# Substitutions at a nanobody interface with PTS sugar transporter subunit IIB

The target was PTS sugar transporter subunit IIB: MLKVVTVCGMGVGTSLIMKMTVEKALERIDVKANVEHWDMGTVESQSADLIVTTRDFEKNFKDREDVVFLDNPVDEESAEEKLRIYFEERE

Starting nanobody, numbered sequentially along the chain: QVQLVETGGGLVQAGGSLRLSCAASGNIDGIAAYGWFRQAPGKQRELVAAIDNLDLAFYADSVKGRFTISRDNTKGSVYLQMNSLKPEDTAVYYCAAFQEIGPSSSEVYWGRGTQVTVSS

Predicted starting complex, target first:
Amino acid sequence: MLKVVTVCGMGVGTSLIMKMTVEKALERIDVKANVEHWDMGTVESQSADLIVTTRDFEKNFKDREDVVFLDNPVDEESAEEKLRIYFEERE
Amino acid sequence: QVQLVETGGGLVQAGGSLRLSCAASGNIDGIAAYGWFRQAPGKQRELVAAIDNLDLAFYADSVKGRFTISRDNTKGSVYLQMNSLKPEDTAVYYCAAFQEIGPSSSEVYWGRGTQVTVSS
Repeated sequence: MLKVVTVCGMGVGTSLIMKMTVEKALERIDVKANVEHWDMGTVESQSADLIVTTRDFEKNFKDREDVVFLDNPVDEESAEEKLRIYFEERE
Repeated sequence: QVQLVETGGGLVQAGGSLRLSCAASGNIDGIAAYGWFRQAPGKQRELVAAIDNLDLAFYADSVKGRFTISRDNTKGSVYLQMNSLKPEDTAVYYCAAFQEIGPSSSEVYWGRGTQVTVSS
């Protein structure tokens, strides 16, 4: 089971919103995953298969390829598109 | 346990406005965000607006500039002001609460929904 994590430094609320958005997007593209919300410290100390975060944190993840950036944490269609591209590139 | 009750739905002409209210009760400590979702006939439920516990608000592109989410912490109330309504906004609108229940663990609570119908 893939582990996908949502991360935002602004607060737990935004990470939870993104978790819902990502869960819906992954369901729509037929990718089975366990989605969790993490803080930034947990991301630095533990591993996940994919990190989803906002563009505000691009610098924190600049050297990684296992990251997807959302521009709008509530936009399910945009998240779906970005995640679909991510997984298609890795087939 | 969190209970959510929506009010304010109804029938309105295109171009009109409605204000939805959501009253949260029960164990509302630990709620980190609220959202308004909508579900039109034959479609999946979609998130249209959310507000976090720092009062940062987010909107789906289809409603930006027309809808405003707000909350009143003292009452446990969440609102959705809907202006410039269009027939495609016709849906059942649901209030949702996002509660952190542990490290990396959360719950989502749903209201029963309120119907909004926009006639042309």

All structures and effects on binding described here were computed, not measured.

## The binder loops around target Gly13 and Ile17

Predicted affinity following D52K and S104D turned out far lower than that of the starting design. Binder Asp52 had rested against target Gly13 and hydrogen-bonded to Thr14, while binder Ser104 had bonded to the backbone of target His37. A long, positive lysine would be a poor stand-in for a short hydrogen-bond acceptor, but the complex could not be modelled reliably, and neither substitution could be singled out.

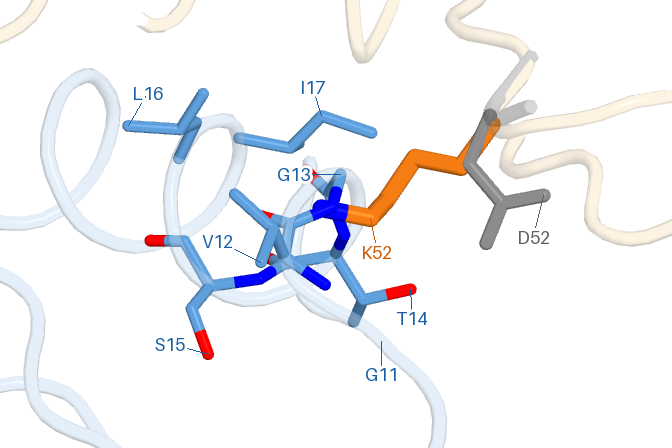
D52K laid onto the earlier pose near target Gly13 and Thr14, with the old side chain gray, the new one orange and target residues blue. Only one of the repeated predictions is pictured each time, with dashes for its possible hydrogen bonds; the description keeps to bonds found in a majority of the models.

In silico, A33Y with F98L lowered affinity sharply. Binder Ala33 had sat against target Gly13 and Ile17, and binder Phe98 had covered Leu16 and Met20 on the same target helix. No dependable binding mode emerged. Tyrosine may have crowded the helix, leucine may have covered too little of it, or both.

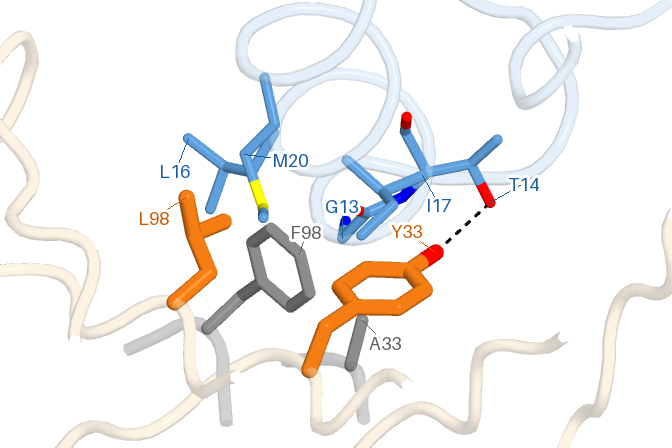
A33Y and F98L beside target Gly13, Leu16, Ile17 and Met20.

Versus the best design so far, still the starting one, Y59I was predicted to bind about equally well and was not kept. Binder residue 59 hydrogen-bonded to target Asn72 through its backbone both before and after, which probably explained why the side chain mattered little.

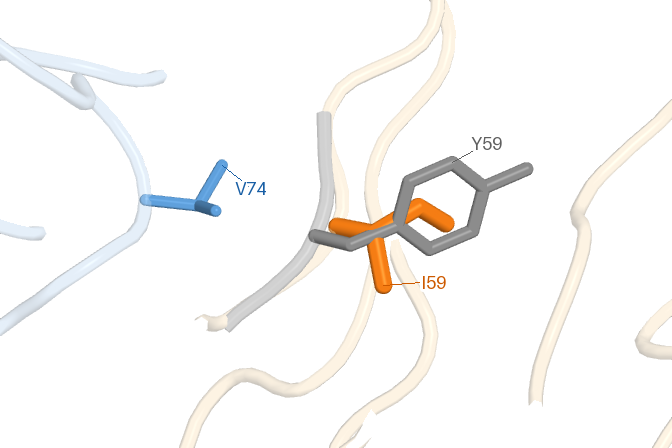
Y59I near target Val74.

With A50L, the binder's engagement with the target was expected to be severely impaired. Ala50 in CDR2 had lain directly against target Ile17, and the leucine design could not be placed with confidence. Although leucine is also hydrophobic, the space there may have suited little more than a methyl group.

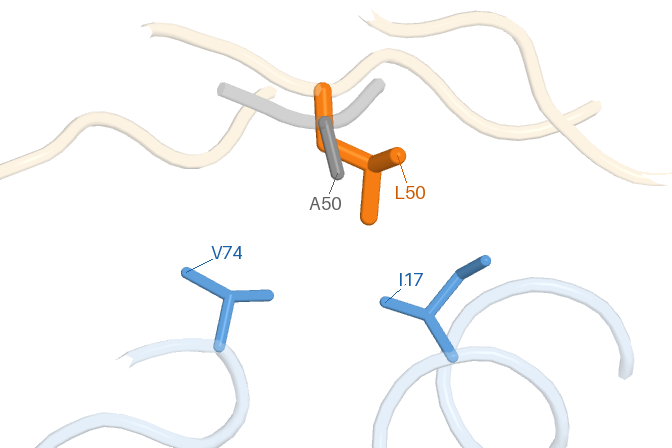
A50L beside target Ile17 and Val74.

## The surface from target Met10 to Ile17

Computed affinity following L56H and Q99A turned out higher, and both were carried forward. Leu56 in CDR2 had leaned on target Met10, whereas histidine held no consistent contact in this model. Residue 99 in CDR3 only grazed target Leu16 in either form. The contacts did not explain the gain.

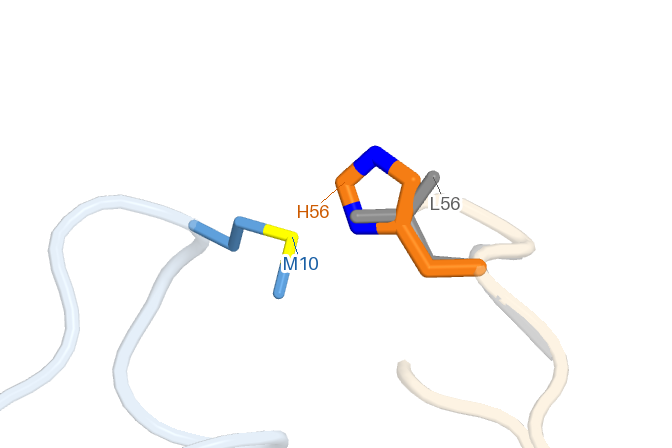
L56H near target Met10.

In silico, A50V with E100N greatly reduced affinity. Binder Ala50 had met target Ile17, while Glu100 in CDR3 had touched target Val12 and hydrogen-bonded to His37. The new complex was too uncertain to interpret. Crowding by valine would agree with the A50L result, but the shorter, neutral asparagine could also have cost contacts.

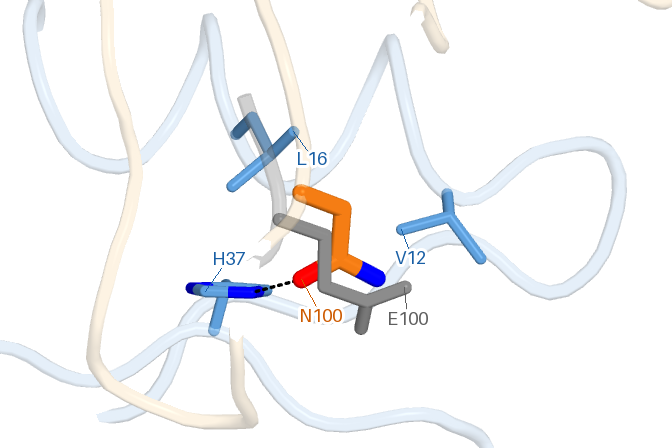
E100N near target Val12, Leu16 and His37.

Versus the best design so far, A33L with S104E was predicted to bind far worse. Binder Leu33 still reached target Gly13 and Ile17, but binder Ala50 lost Ile17 and binder Asp52 lost Gly13 and Thr14, as though the extra bulk had pushed CDR2 off the helix. Binder Glu104 gave up serine's bond to target His37 and lay against Trp38, close to the negative charge of target Glu36. Either disturbance could have contributed.

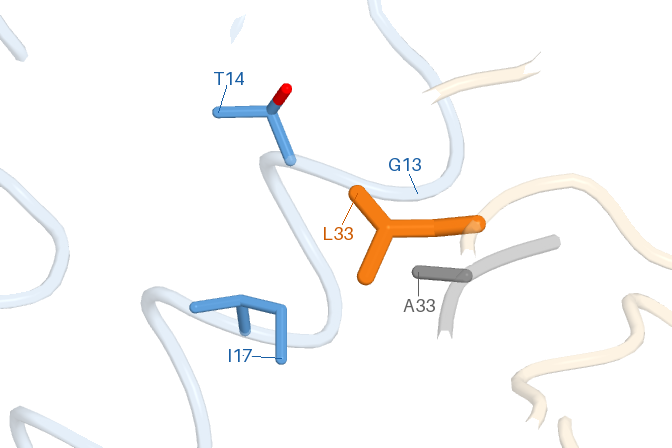
A33L beside target Gly13, Thr14 and Ile17.

When the binder took on A33Y and F58W, its modelled engagement was severely impaired. Phe58 in CDR2 had spanned target Thr14, Ile17, Pro73 and Val74, and binder Ala33 had adjoined Gly13 and Ile17. No reliable arrangement was found. Both substitutions added bulk, but because A33Y had already appeared in a poor design, the effect of tryptophan remained open.

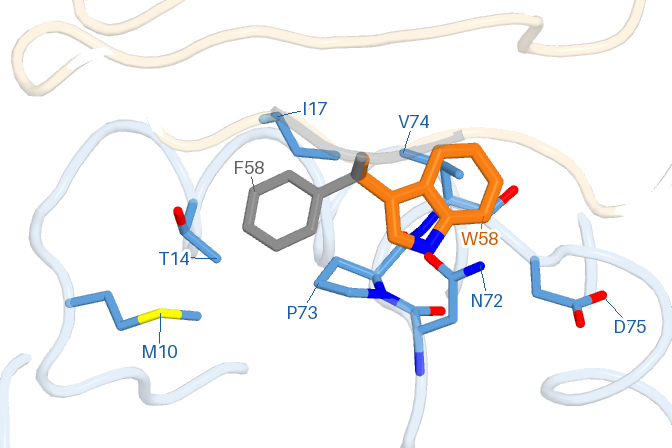
F58W laid onto the earlier pose among target Thr14, Ile17, Pro73 and Val74.

## CDR3, the target His37 strand and the adjoining helix

Predicted affinity following P103G and S104G turned out higher, and both were retained. Binder Pro103 had made no lasting contact, and Gly103 merely brushed target Glu36 and Trp38. Where binder Ser104 had used its side chain to reach the backbone of target His37, Gly104 bonded to it backbone to backbone, and also to target Lys19. Glycine's flexibility plausibly let the loop settle against the strand. The gain came even though binder Ala32, Ala33 and Phe37 lost contact with target Val12, Gly13 and Met20, respectively.

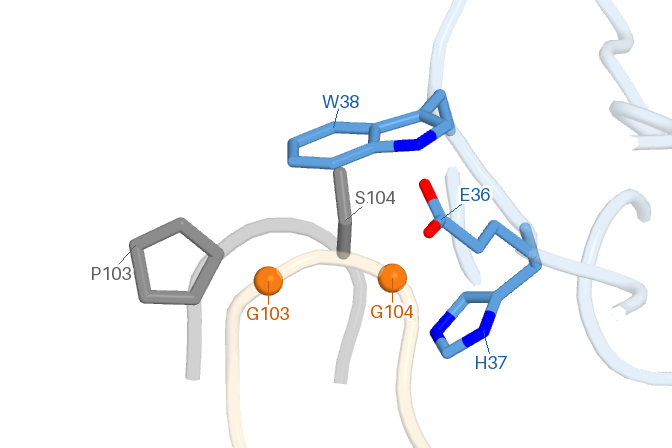
P103G and S104G beside target Glu36, His37 and Trp38.

In silico, A99L with S105G lowered affinity. Binder residue 99 stayed at the fringe of target Leu16. Binder Ser105 had scarcely met the target, and Gly105 gained a backbone hydrogen bond to target His37. However, binder Gly104 lost bonding to target Lys19 and some of its bonding to His37, and binder Phe98 left target Ile17. The loop may have shifted into a less favorable shape.

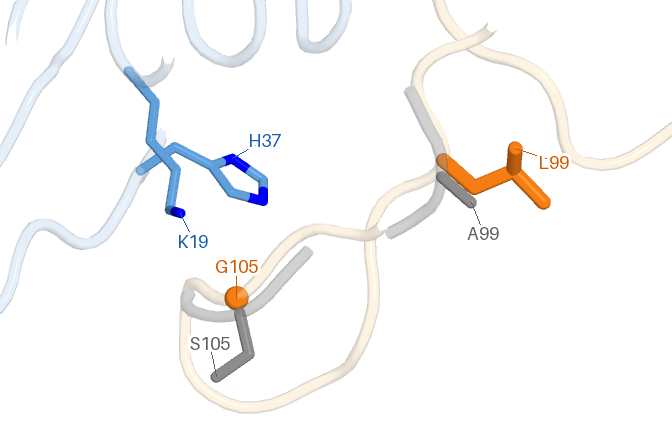
S105G and A99L, with target Lys19 and His37.

Against the best design so far, G104R with S106R was predicted to bind far worse. Binder Arg104 lost glycine's backbone bonds and only skimmed target Glu36. Binder Ser106 had touched target Leu16 and hydrogen-bonded to Lys19, whereas arginine put a positive charge beside that lysine. Its new salt bridge to target Glu23 was apparently insufficient compensation.

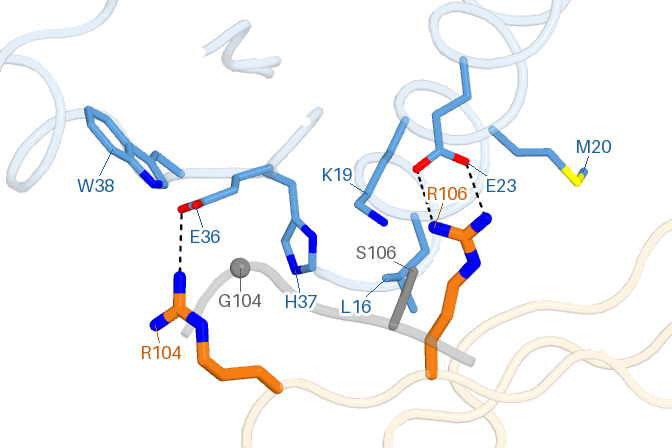
G104R and S106R near target Lys19, Glu23, Glu36 and His37.

With A33K and E100V, engagement was expected to be greatly weakened. Binder Ala33 had contacted target Ile17, and binder Glu100 had contacted target Val12. The new design had no trustworthy placement. Lysine would bring length and charge to a seemingly tight, nonpolar site, although its effect could not be separated from that of valine.

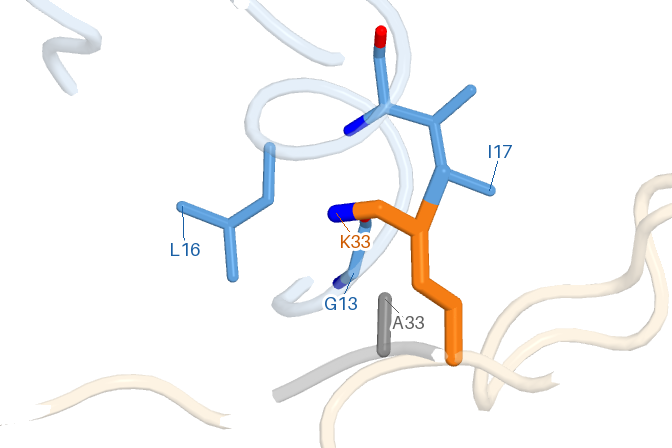
A33K beside target Gly13, Leu16 and Ile17.

Computed affinity following G104R alone turned out lower. The arginine lay against target Trp38 and hydrogen-bonded to target Gln46, but the backbone bonds to Lys19 and His37 disappeared. Binder Phe58 and Ser106 also lost target Ile17 and Leu16, respectively. Close backbone approach seemed worth more than the new side-chain contacts, and the larger drop in the earlier arginine pair suggested that S106R had added its own penalty.

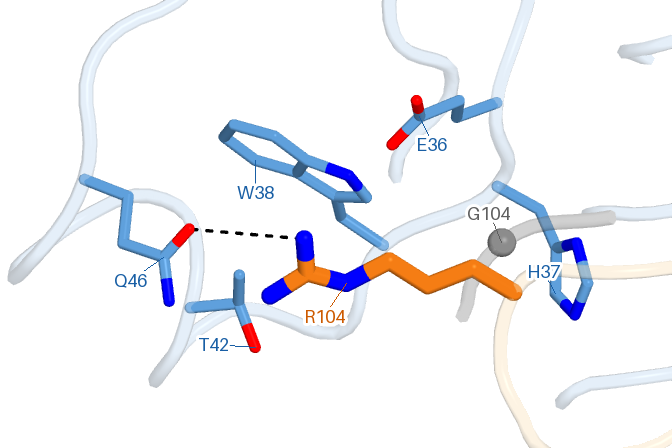
G104R near target His37, Trp38 and Gln46.

## CDR2 near target Met10 and CDR3 near Trp38 and Met20

In silico, I51T with H56N lowered affinity steeply. Binder residue 51 had only marginal contact with target Ile17 in either form. Binder His56, which by now rested on target Met10, gave way to an asparagine that just grazed Thr14, and binder Gly104 lost its bond to target Lys19. Losing Met10 may have mattered, or the polar threonine may have weakened the internal support of CDR2.

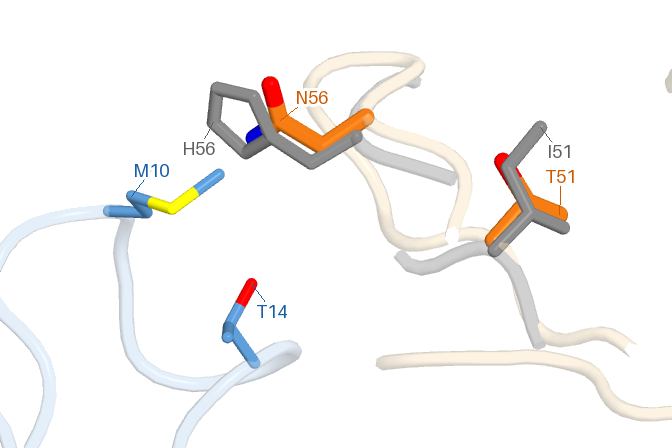
H56N and I51T, with target Met10 and Thr14.

Versus the best design so far, G103E was predicted to bind worse. Both glycine and glutamate only brushed target Glu36 and Trp38, so the contacts offered no explanation. Reduced loop flexibility or an acidic side chain near Glu36 were possible causes.

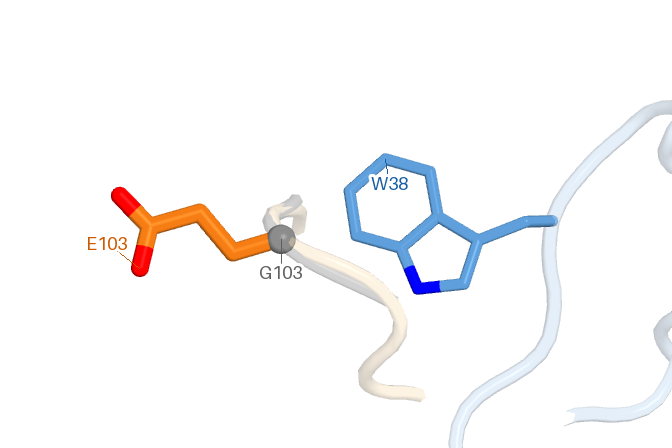
G103E near target Trp38.

Once the binder took on F58L, its modelled engagement was severely impaired. Binder Phe58 had bridged target Met10, Thr14, Ile17, Pro73 and Val74, and leucine no longer reached Met10 or Ile17. The hydrogen bonds from binder Asp52 to target Thr14 and from binder Gly104 to target Lys19 also vanished. This largely nonpolar patch appeared to need the breadth of the ring as well as its hydrophobicity.

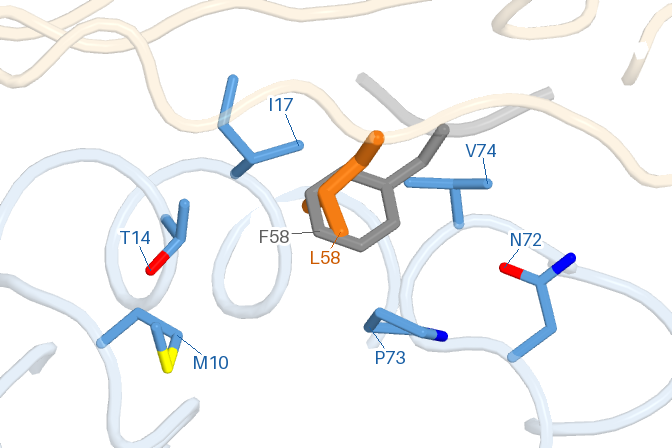
F58L among target Met10, Thr14, Ile17, Pro73 and Val74.

Predicted affinity following F58D turned out far lower. No credible complex was obtained. Aspartate removed the ring from the same target patch and presumably added the cost of burying a charge against nonpolar side chains.

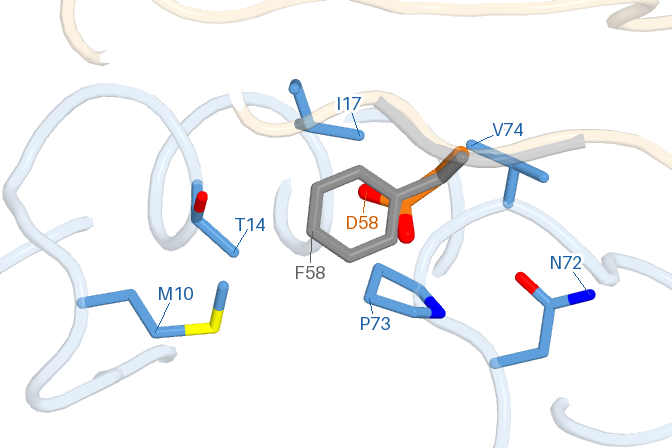
F58D laid onto the earlier pose among target Met10, Ile17, Pro73 and Val74.

In silico, H56L with G104S, which restored two starting residues, reduced affinity. Binder Leu56 touched target Met10 as histidine had, although binder Phe58 lost that contact. Binder Ser104 kept a backbone hydrogen bond to target His37 but lacked the backbone-to-backbone pairing and the bond to target Lys19. This fitted a preference for glycine at 104 without isolating it.

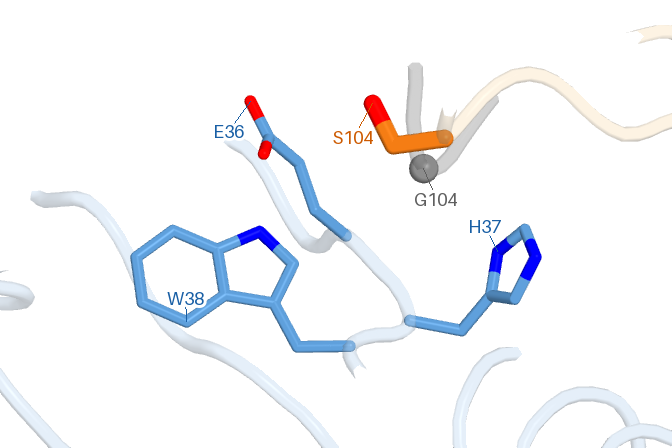
G104S beside target Glu36, His37 and Trp38.

Compared with the best design so far, V108T was predicted to bind better and was kept. Val108 in CDR3 had rested against target Met20, which threonine only grazed, and binder Phe98 lost its contact with target Ile17. These changes did not account for the improvement, though a polar side chain of similar shape may have suited a partly exposed position.

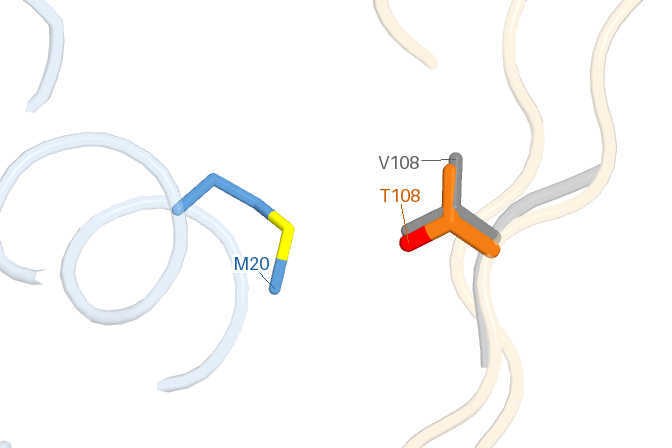
V108T near target Met20.

## The resulting interface

The best design overall carried L56H, Q99A, P103G, S104G and V108T. Its interface was modelled with confidence, and it was predicted to bind far better than the starting nanobody.

Final sequence: QVQLVETGGGLVQAGGSLRLSCAASGNIDGIAAYGWFRQAPGKQRELVAAIDNLDHAFYADSVKGRFTISRDNTKGSVYLQMNSLKPEDTAVYYCAAFAEIGGGSSETYWGRGTQVTVSS

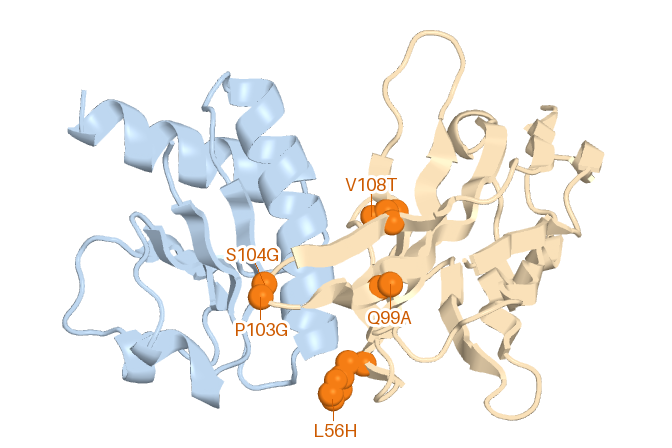
The whole final complex, with the target pale blue, the binder pale orange and side chains that differ from the start as orange spheres.

The predictions favored a binder that fitted closely over the target helix from Gly13 to Met20 and the neighboring Pro73 and Val74. On the binder, this meant small side chains at Ala33 and Ala50 against target Ile17, and the aromatic ring of Phe58 across the nonpolar patch. Binder Asp52 bonded to target Thr14, binder Phe98 covered target Leu16 and Met20, and binder Glu100 met target Val12, though none of these was substituted alone.

At the target His37 strand, the predictions favored glycines at binder positions 103 and 104, apparently allowing backbone pairing, and a small polar Ser106 beside target Lys19. They also preferred binder Thr108 and the His56 and Ala99 pair, for reasons the contacts left unclear. They argued against added bulk at binder positions 33 and 50, a smaller or charged residue at 58, and charged side chains at 103, 104 or 106, even where these formed new contacts.